# Side-chain preferences of a minibinder against a Pyramidobacter killer protein

A histidine on a helix of the target, the plasmid maintenance system killer protein from Pyramidobacter, marked the site examined here: two helices of a 76-residue minibinder both made contact with it. All structures and binding effects described below were computed, and none was measured.

Target sequence: MLTTFKSKRLERVCTSDKAAIRAYGVEMAGKLVQRLNEIHAADSVDFLLAHRIGRCHELHGNLEGTLAMDLVQPHRLLFTRDGRIQGIEAVKITKIENDYH

Starting binder sequence: NEFLPEADPEFKNFKLKVQNSVKDPELYKELKEFFKEVRKLKPKSEEEFEKMFEEFKKKLPEKQRKILEEILKRLQ

In the starting model this histidine, target H40, was met by Q19 and N20 from binder helix 1 and by Y28 and K32 from helix 2. Helix 1 also reached target T15, D17, V33 and L36, while helix 2 lay against the target's N-terminus, D43 and the stretch from I85 to I88. Each candidate carried mutations in the binder and was compared with the reference, the best design up to that point.

## Helix 1 beside target D17 and N37

K12R scored below the starting design. The lysine had only grazed target V33 and N37, and with arginine the binder could not be placed reliably. Such marginal contacts did not explain the decline.

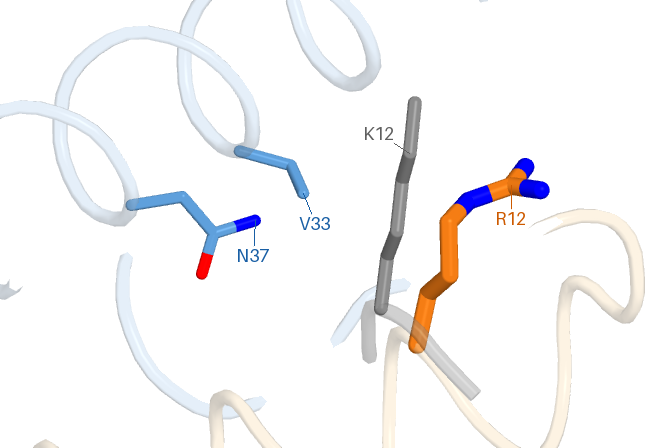
K12R is shown beside target V33 and N37, with the old side chain in gray, the new one in orange and target residues in blue. Only one of the repeated predictions is pictured each time, with dashes for its possible hydrogen bonds; the text counts only contacts that most of the models share.

N13Y left the score essentially unchanged. The asparagine had hydrogen-bonded to target D17, whereas the tyrosine spread over target T15, S16, D17 and V33 without that bond. Elsewhere the binder gained contacts with target N37 and T3, but L16, N20 and P25 each lost some packing. These changes may have cancelled out, and the mutation was not kept.

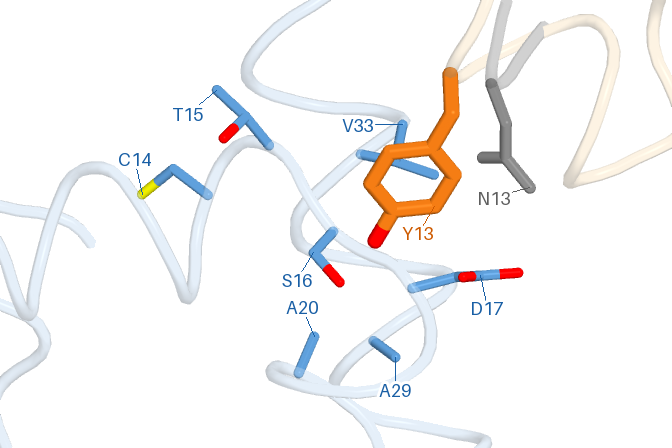
N13Y is shown among target residues including T15, S16, D17 and V33.

## Helix 2 and the loop at the target's N-terminus

Y28V gave a much poorer predicted binder. The tyrosine had rested against target M1, L2, H40 and I88, with hydrogen bonds to H40 and the M1 backbone. No dependable binding mode emerged with valine, which was probably too short to span this surface and had no hydroxyl to offer.

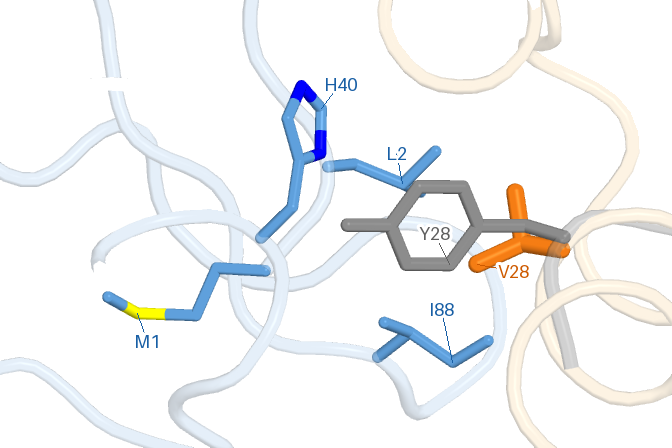
Y28V is overlaid on the reference pose, with target M1, L2, H40 and I88.

With V22L, the modelled interface deteriorated sharply. Binder V22, in the loop between the helices, had made only glancing contact with target L2, and the candidate's position on the target was uncertain. The contacts gave no clear cause, although leucine might have disturbed the binder's own packing at the turn.

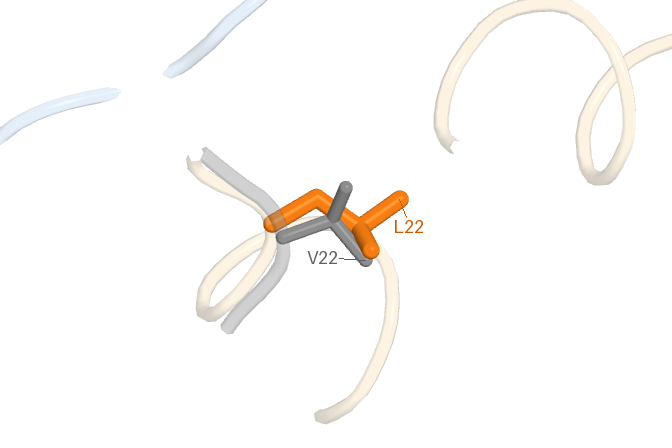
V22L is overlaid on the reference pose, with no target residue near enough to be drawn.

## The contact with target D17

N13R scored above the starting design. In place of the asparagine's hydrogen bond, arginine formed a salt bridge with target D17 and also lay against target V33, while binder K17 lost its contact with target T15. Tyrosine had reached V33 without benefit, so the complementary charge was the likelier source of the gain. This candidate became the reference.

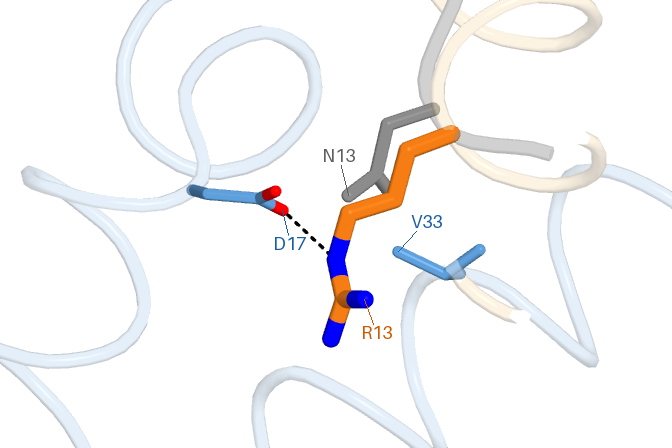
N13R is shown with target D17 and V33.

## The face of helix 2

P25Q was inferior to the new reference by the score. Proline, near the start of helix 2, had touched target I85 and Q86, and glutamine retained only I85. The lost packing may have mattered, as may the rigidity that proline lends to the first turn of a helix.

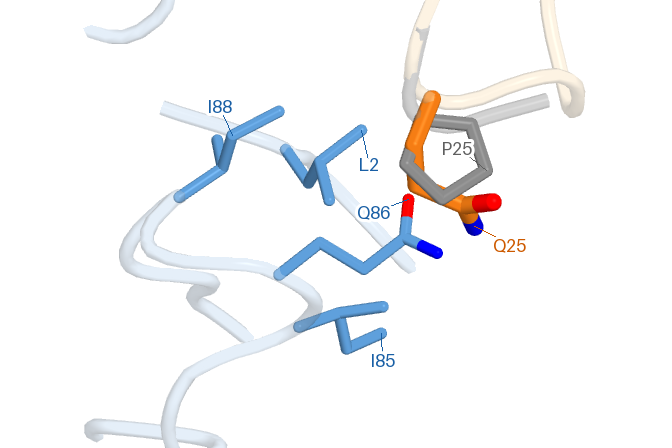
P25Q is shown with target L2, I85, Q86 and I88.

P25N+K32F scored far below the reference. Besides removing the proline, it replaced a lysine that had contacted target A41, hydrogen-bonded to the A42 backbone and formed a salt bridge with D43. Phenylalanine could supply neither polar interaction, and no trustworthy complex was obtained. The cost could not be divided between the mutations.

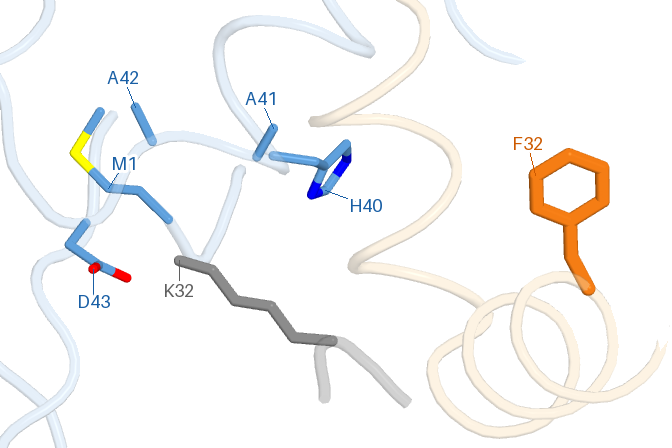
K32F is superimposed on the reference pose, with target M1, H40, A41, A42 and D43.

K12L+Y28T was expected to hurt binding severely. In the reference, binder K12 bonded to target N37 through its backbone, which leucine could in principle also do, but threonine could hardly reproduce the reach of the Y28 ring. The candidate had no well-defined placement. Given the result for Y28V, loss of the tyrosine was the more plausible cause, though it was not isolated here.

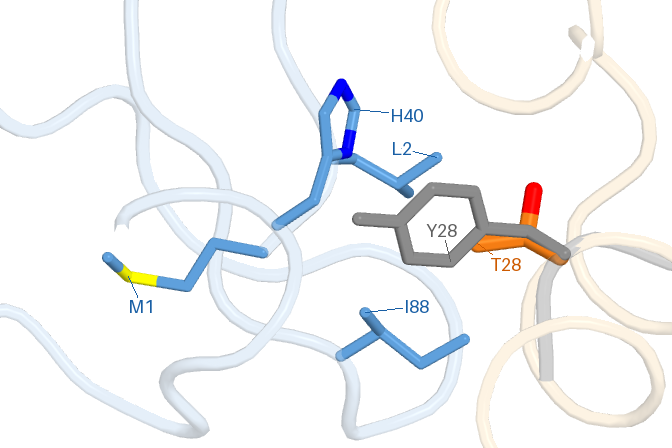
Y28T is superimposed on the reference pose, with target M1, L2, H40 and I88.

## Around target H40

Y28F was a poorer predicted binder than the reference. Phenylalanine preserved the packing against target M1, L2, H40 and I88 but lost the hydrogen bonds to H40 and the M1 backbone. Binder N20 gained a bond to target T3, and binder K32 lost its bond to the target A42 backbone. The decline was milder than with valine, suggesting that both the ring and its hydroxyl contributed.

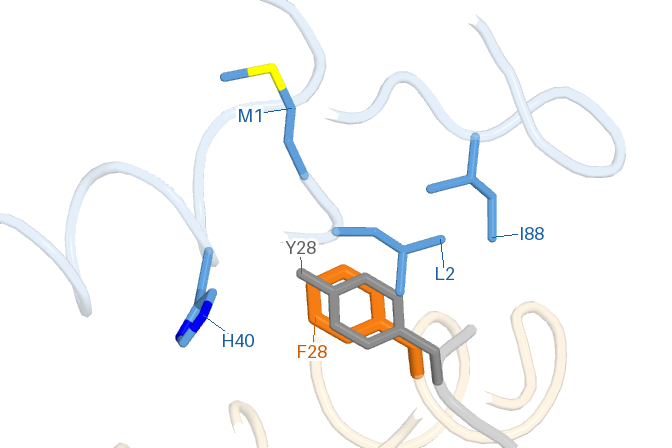
Y28F is shown with target M1, L2, H40 and I88.

N20L was markedly inferior by the score. This helix 1 asparagine had touched target T15 and hydrogen-bonded to target H40, and the leucine candidate could not be positioned with any certainty. Leucine is of broadly similar size but lacks the amide, so the position appeared to need a polar partner for the histidine.

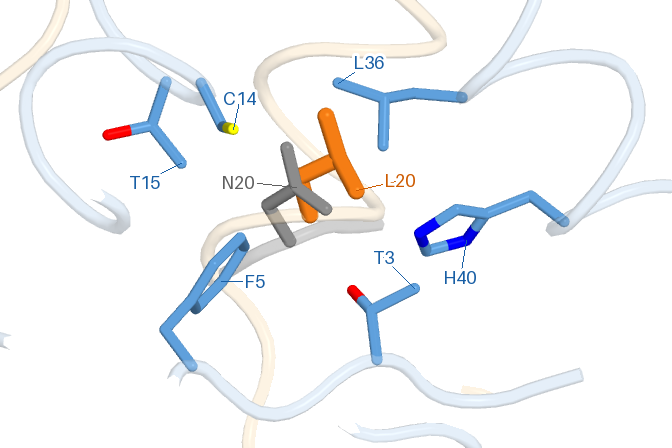
N20L is laid onto the reference pose, with target T3, F5, C14, T15, L36 and H40.

## Helix 1 along target D17, N37 and H40

The modelled interface improved with K12Q. Lysine had bonded to target N37 only through its backbone, and glutamine kept that bond while adding one from its side chain. A neutral amide, able to both donate and accept hydrogen bonds, seemed to suit this asparagine better than the longer, charged lysine or arginine. K12Q joined R13 in the reference.

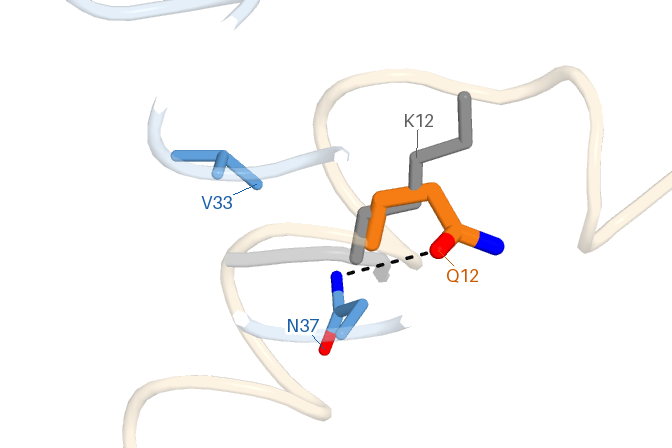
K12Q is shown with target V33 and N37.

L4D+Q19M scored far above that reference. Binder position 4, in a loop, had no persistent target contact as either leucine or aspartate, while position 19 lay against target H40 before and after. Methionine's flexible, nonpolar side chain may have fitted the histidine ring better than glutamine did, but an indirect effect of L4D could not be excluded. Both mutations were carried forward.

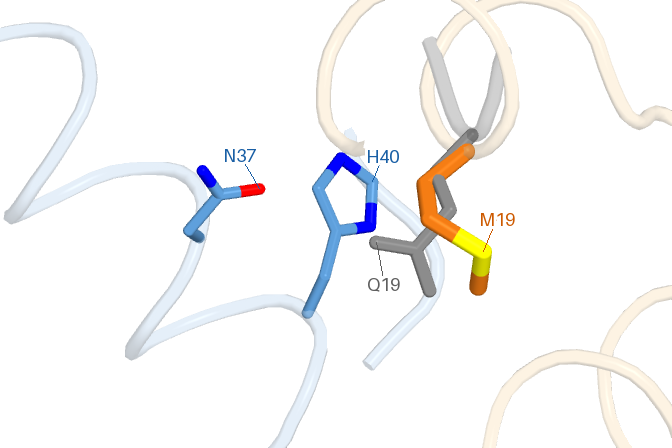
Q19M is shown with target N37 and H40.

L16M+M19W produced a far poorer predicted binder. Binder L16 had nestled against target V33, L36 and N37; methionine touched target T15 and V33 and bonded to N37 through its backbone. Tryptophan still contacted target H40, but binder N20 and Y28 lost their hydrogen bonds to that side chain, and Y28 exchanged a bond to the target L2 backbone for one to the H40 backbone. The bulky indole may have upset the arrangement around the histidine, although L16M could also have been responsible.

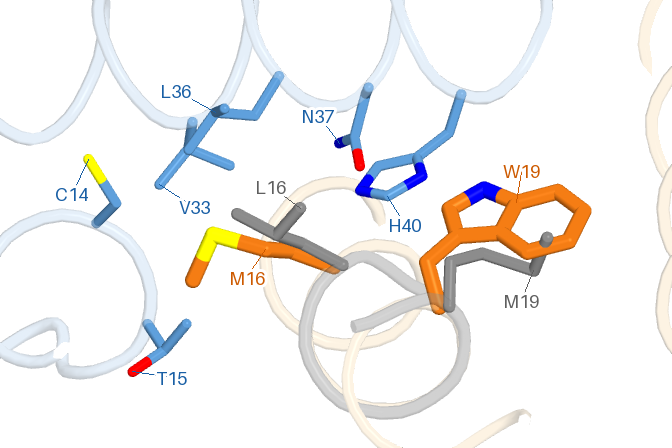
L16M+M19W is shown with target C14, T15, V33, L36, N37 and H40.

R13E was expected to hurt binding. Glutamate still touched target D17, but it replaced the salt bridge with two negative charges in close proximity and gave up the contact with target V33. Together with the asparagine and tyrosine results, this pointed to a preference for positive charge at binder position 13.

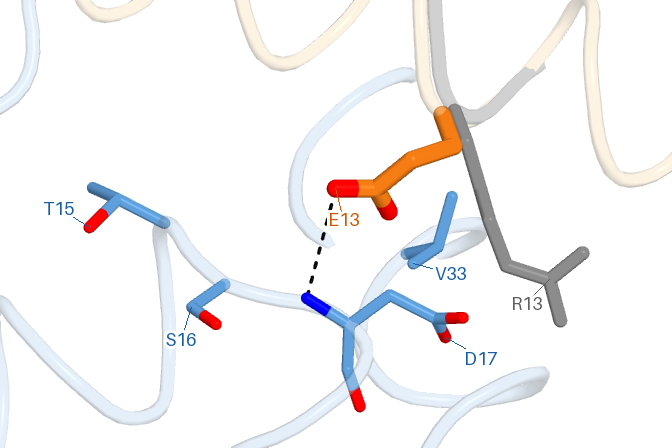
R13E is shown with target T15, S16, D17 and V33.

M19S scored far below the reference. Methionine had covered part of target H40, and with serine the binding mode was left unresolved. Serine was probably too small and polar to provide that packing. Because D4 was still present in the binder, the result showed that position 19 mattered in its own right, without settling what L4D had contributed.

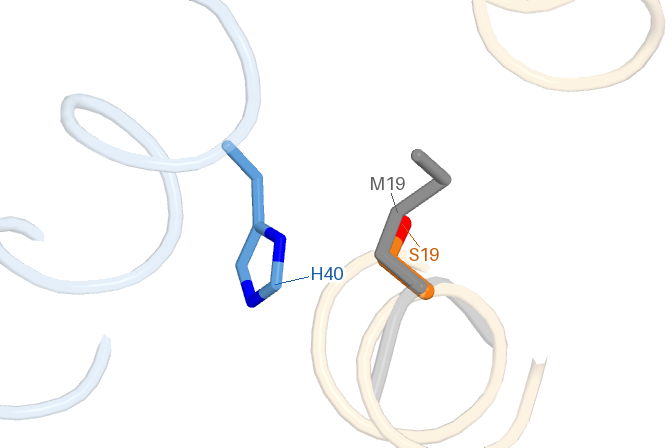
M19S is laid onto the reference pose beside target H40.

## Contacts with target N37 and Q86

K15M+P25V was about level with the reference by the score. Methionine touched target N37 as the lysine had, and valine took over the proline's contact with target Q86. Binder K29 gained a bond to the target Q86 backbone and packing against I88. Against this, binder Q12 lost its side-chain bond to target N37, L16 its packing on that residue, and K32 its bond to the target A42 backbone. Gains and losses may have offset each other, and neither mutation was kept.

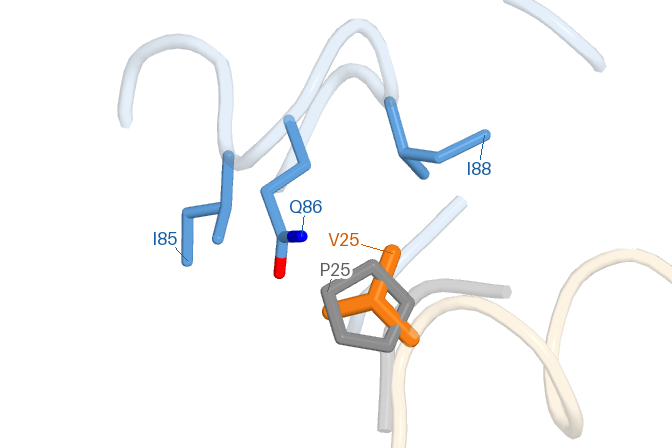
P25V is shown with target I85, Q86 and I88.

## The interface as a whole

The best design was L4D+K12Q+N13R+Q19M. It was a far better predicted binder than the starting design, and its interface was modelled with confidence.

Its sequence was: NEFDPEADPEFQRFKLKVMNSVKDPELYKELKEFFKEVRKLKPKSEEEFEKMFEEFKKKLPEKQRKILEEILKRLQ

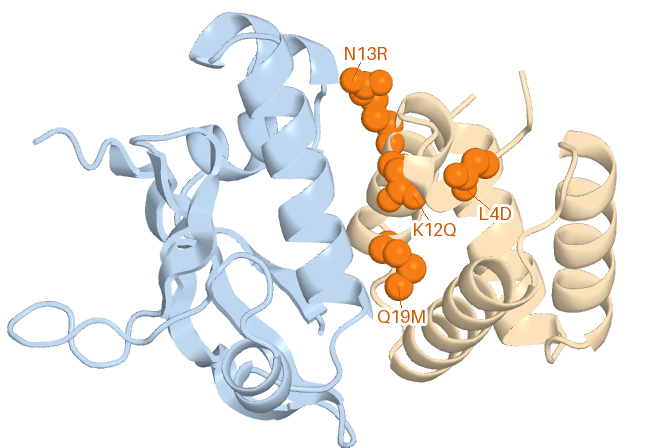
The whole final complex is shown with the target in pale blue, the binder in pale orange and the side chains that differ from the start as orange spheres.

The predictions favored a binder that surrounded target H40 with a tyrosine at position 28 for packing and hydrogen bonding, an asparagine at 20 as another hydrogen-bond partner, and a medium-sized nonpolar side chain, methionine, at 19. Along helix 1 they favored arginine at 13 opposite target D17 and glutamine at 12 beside target N37. Binder L16 on the target's V33 and L36, and binder K32 opposite target D43, completed the interface, although neither was varied alone. Valine was preferred to leucine at binder position 22 and proline to glutamine at 25, where valine was tolerated in combination with K15M.

The predictions disfavored small side chains at binder positions 19 and 28, removal of the polar groups at 20 and 28, a negative charge at 13 and arginine at 12. On the weaker evidence of paired mutations, they also argued against tryptophan at 19 and phenylalanine at 32.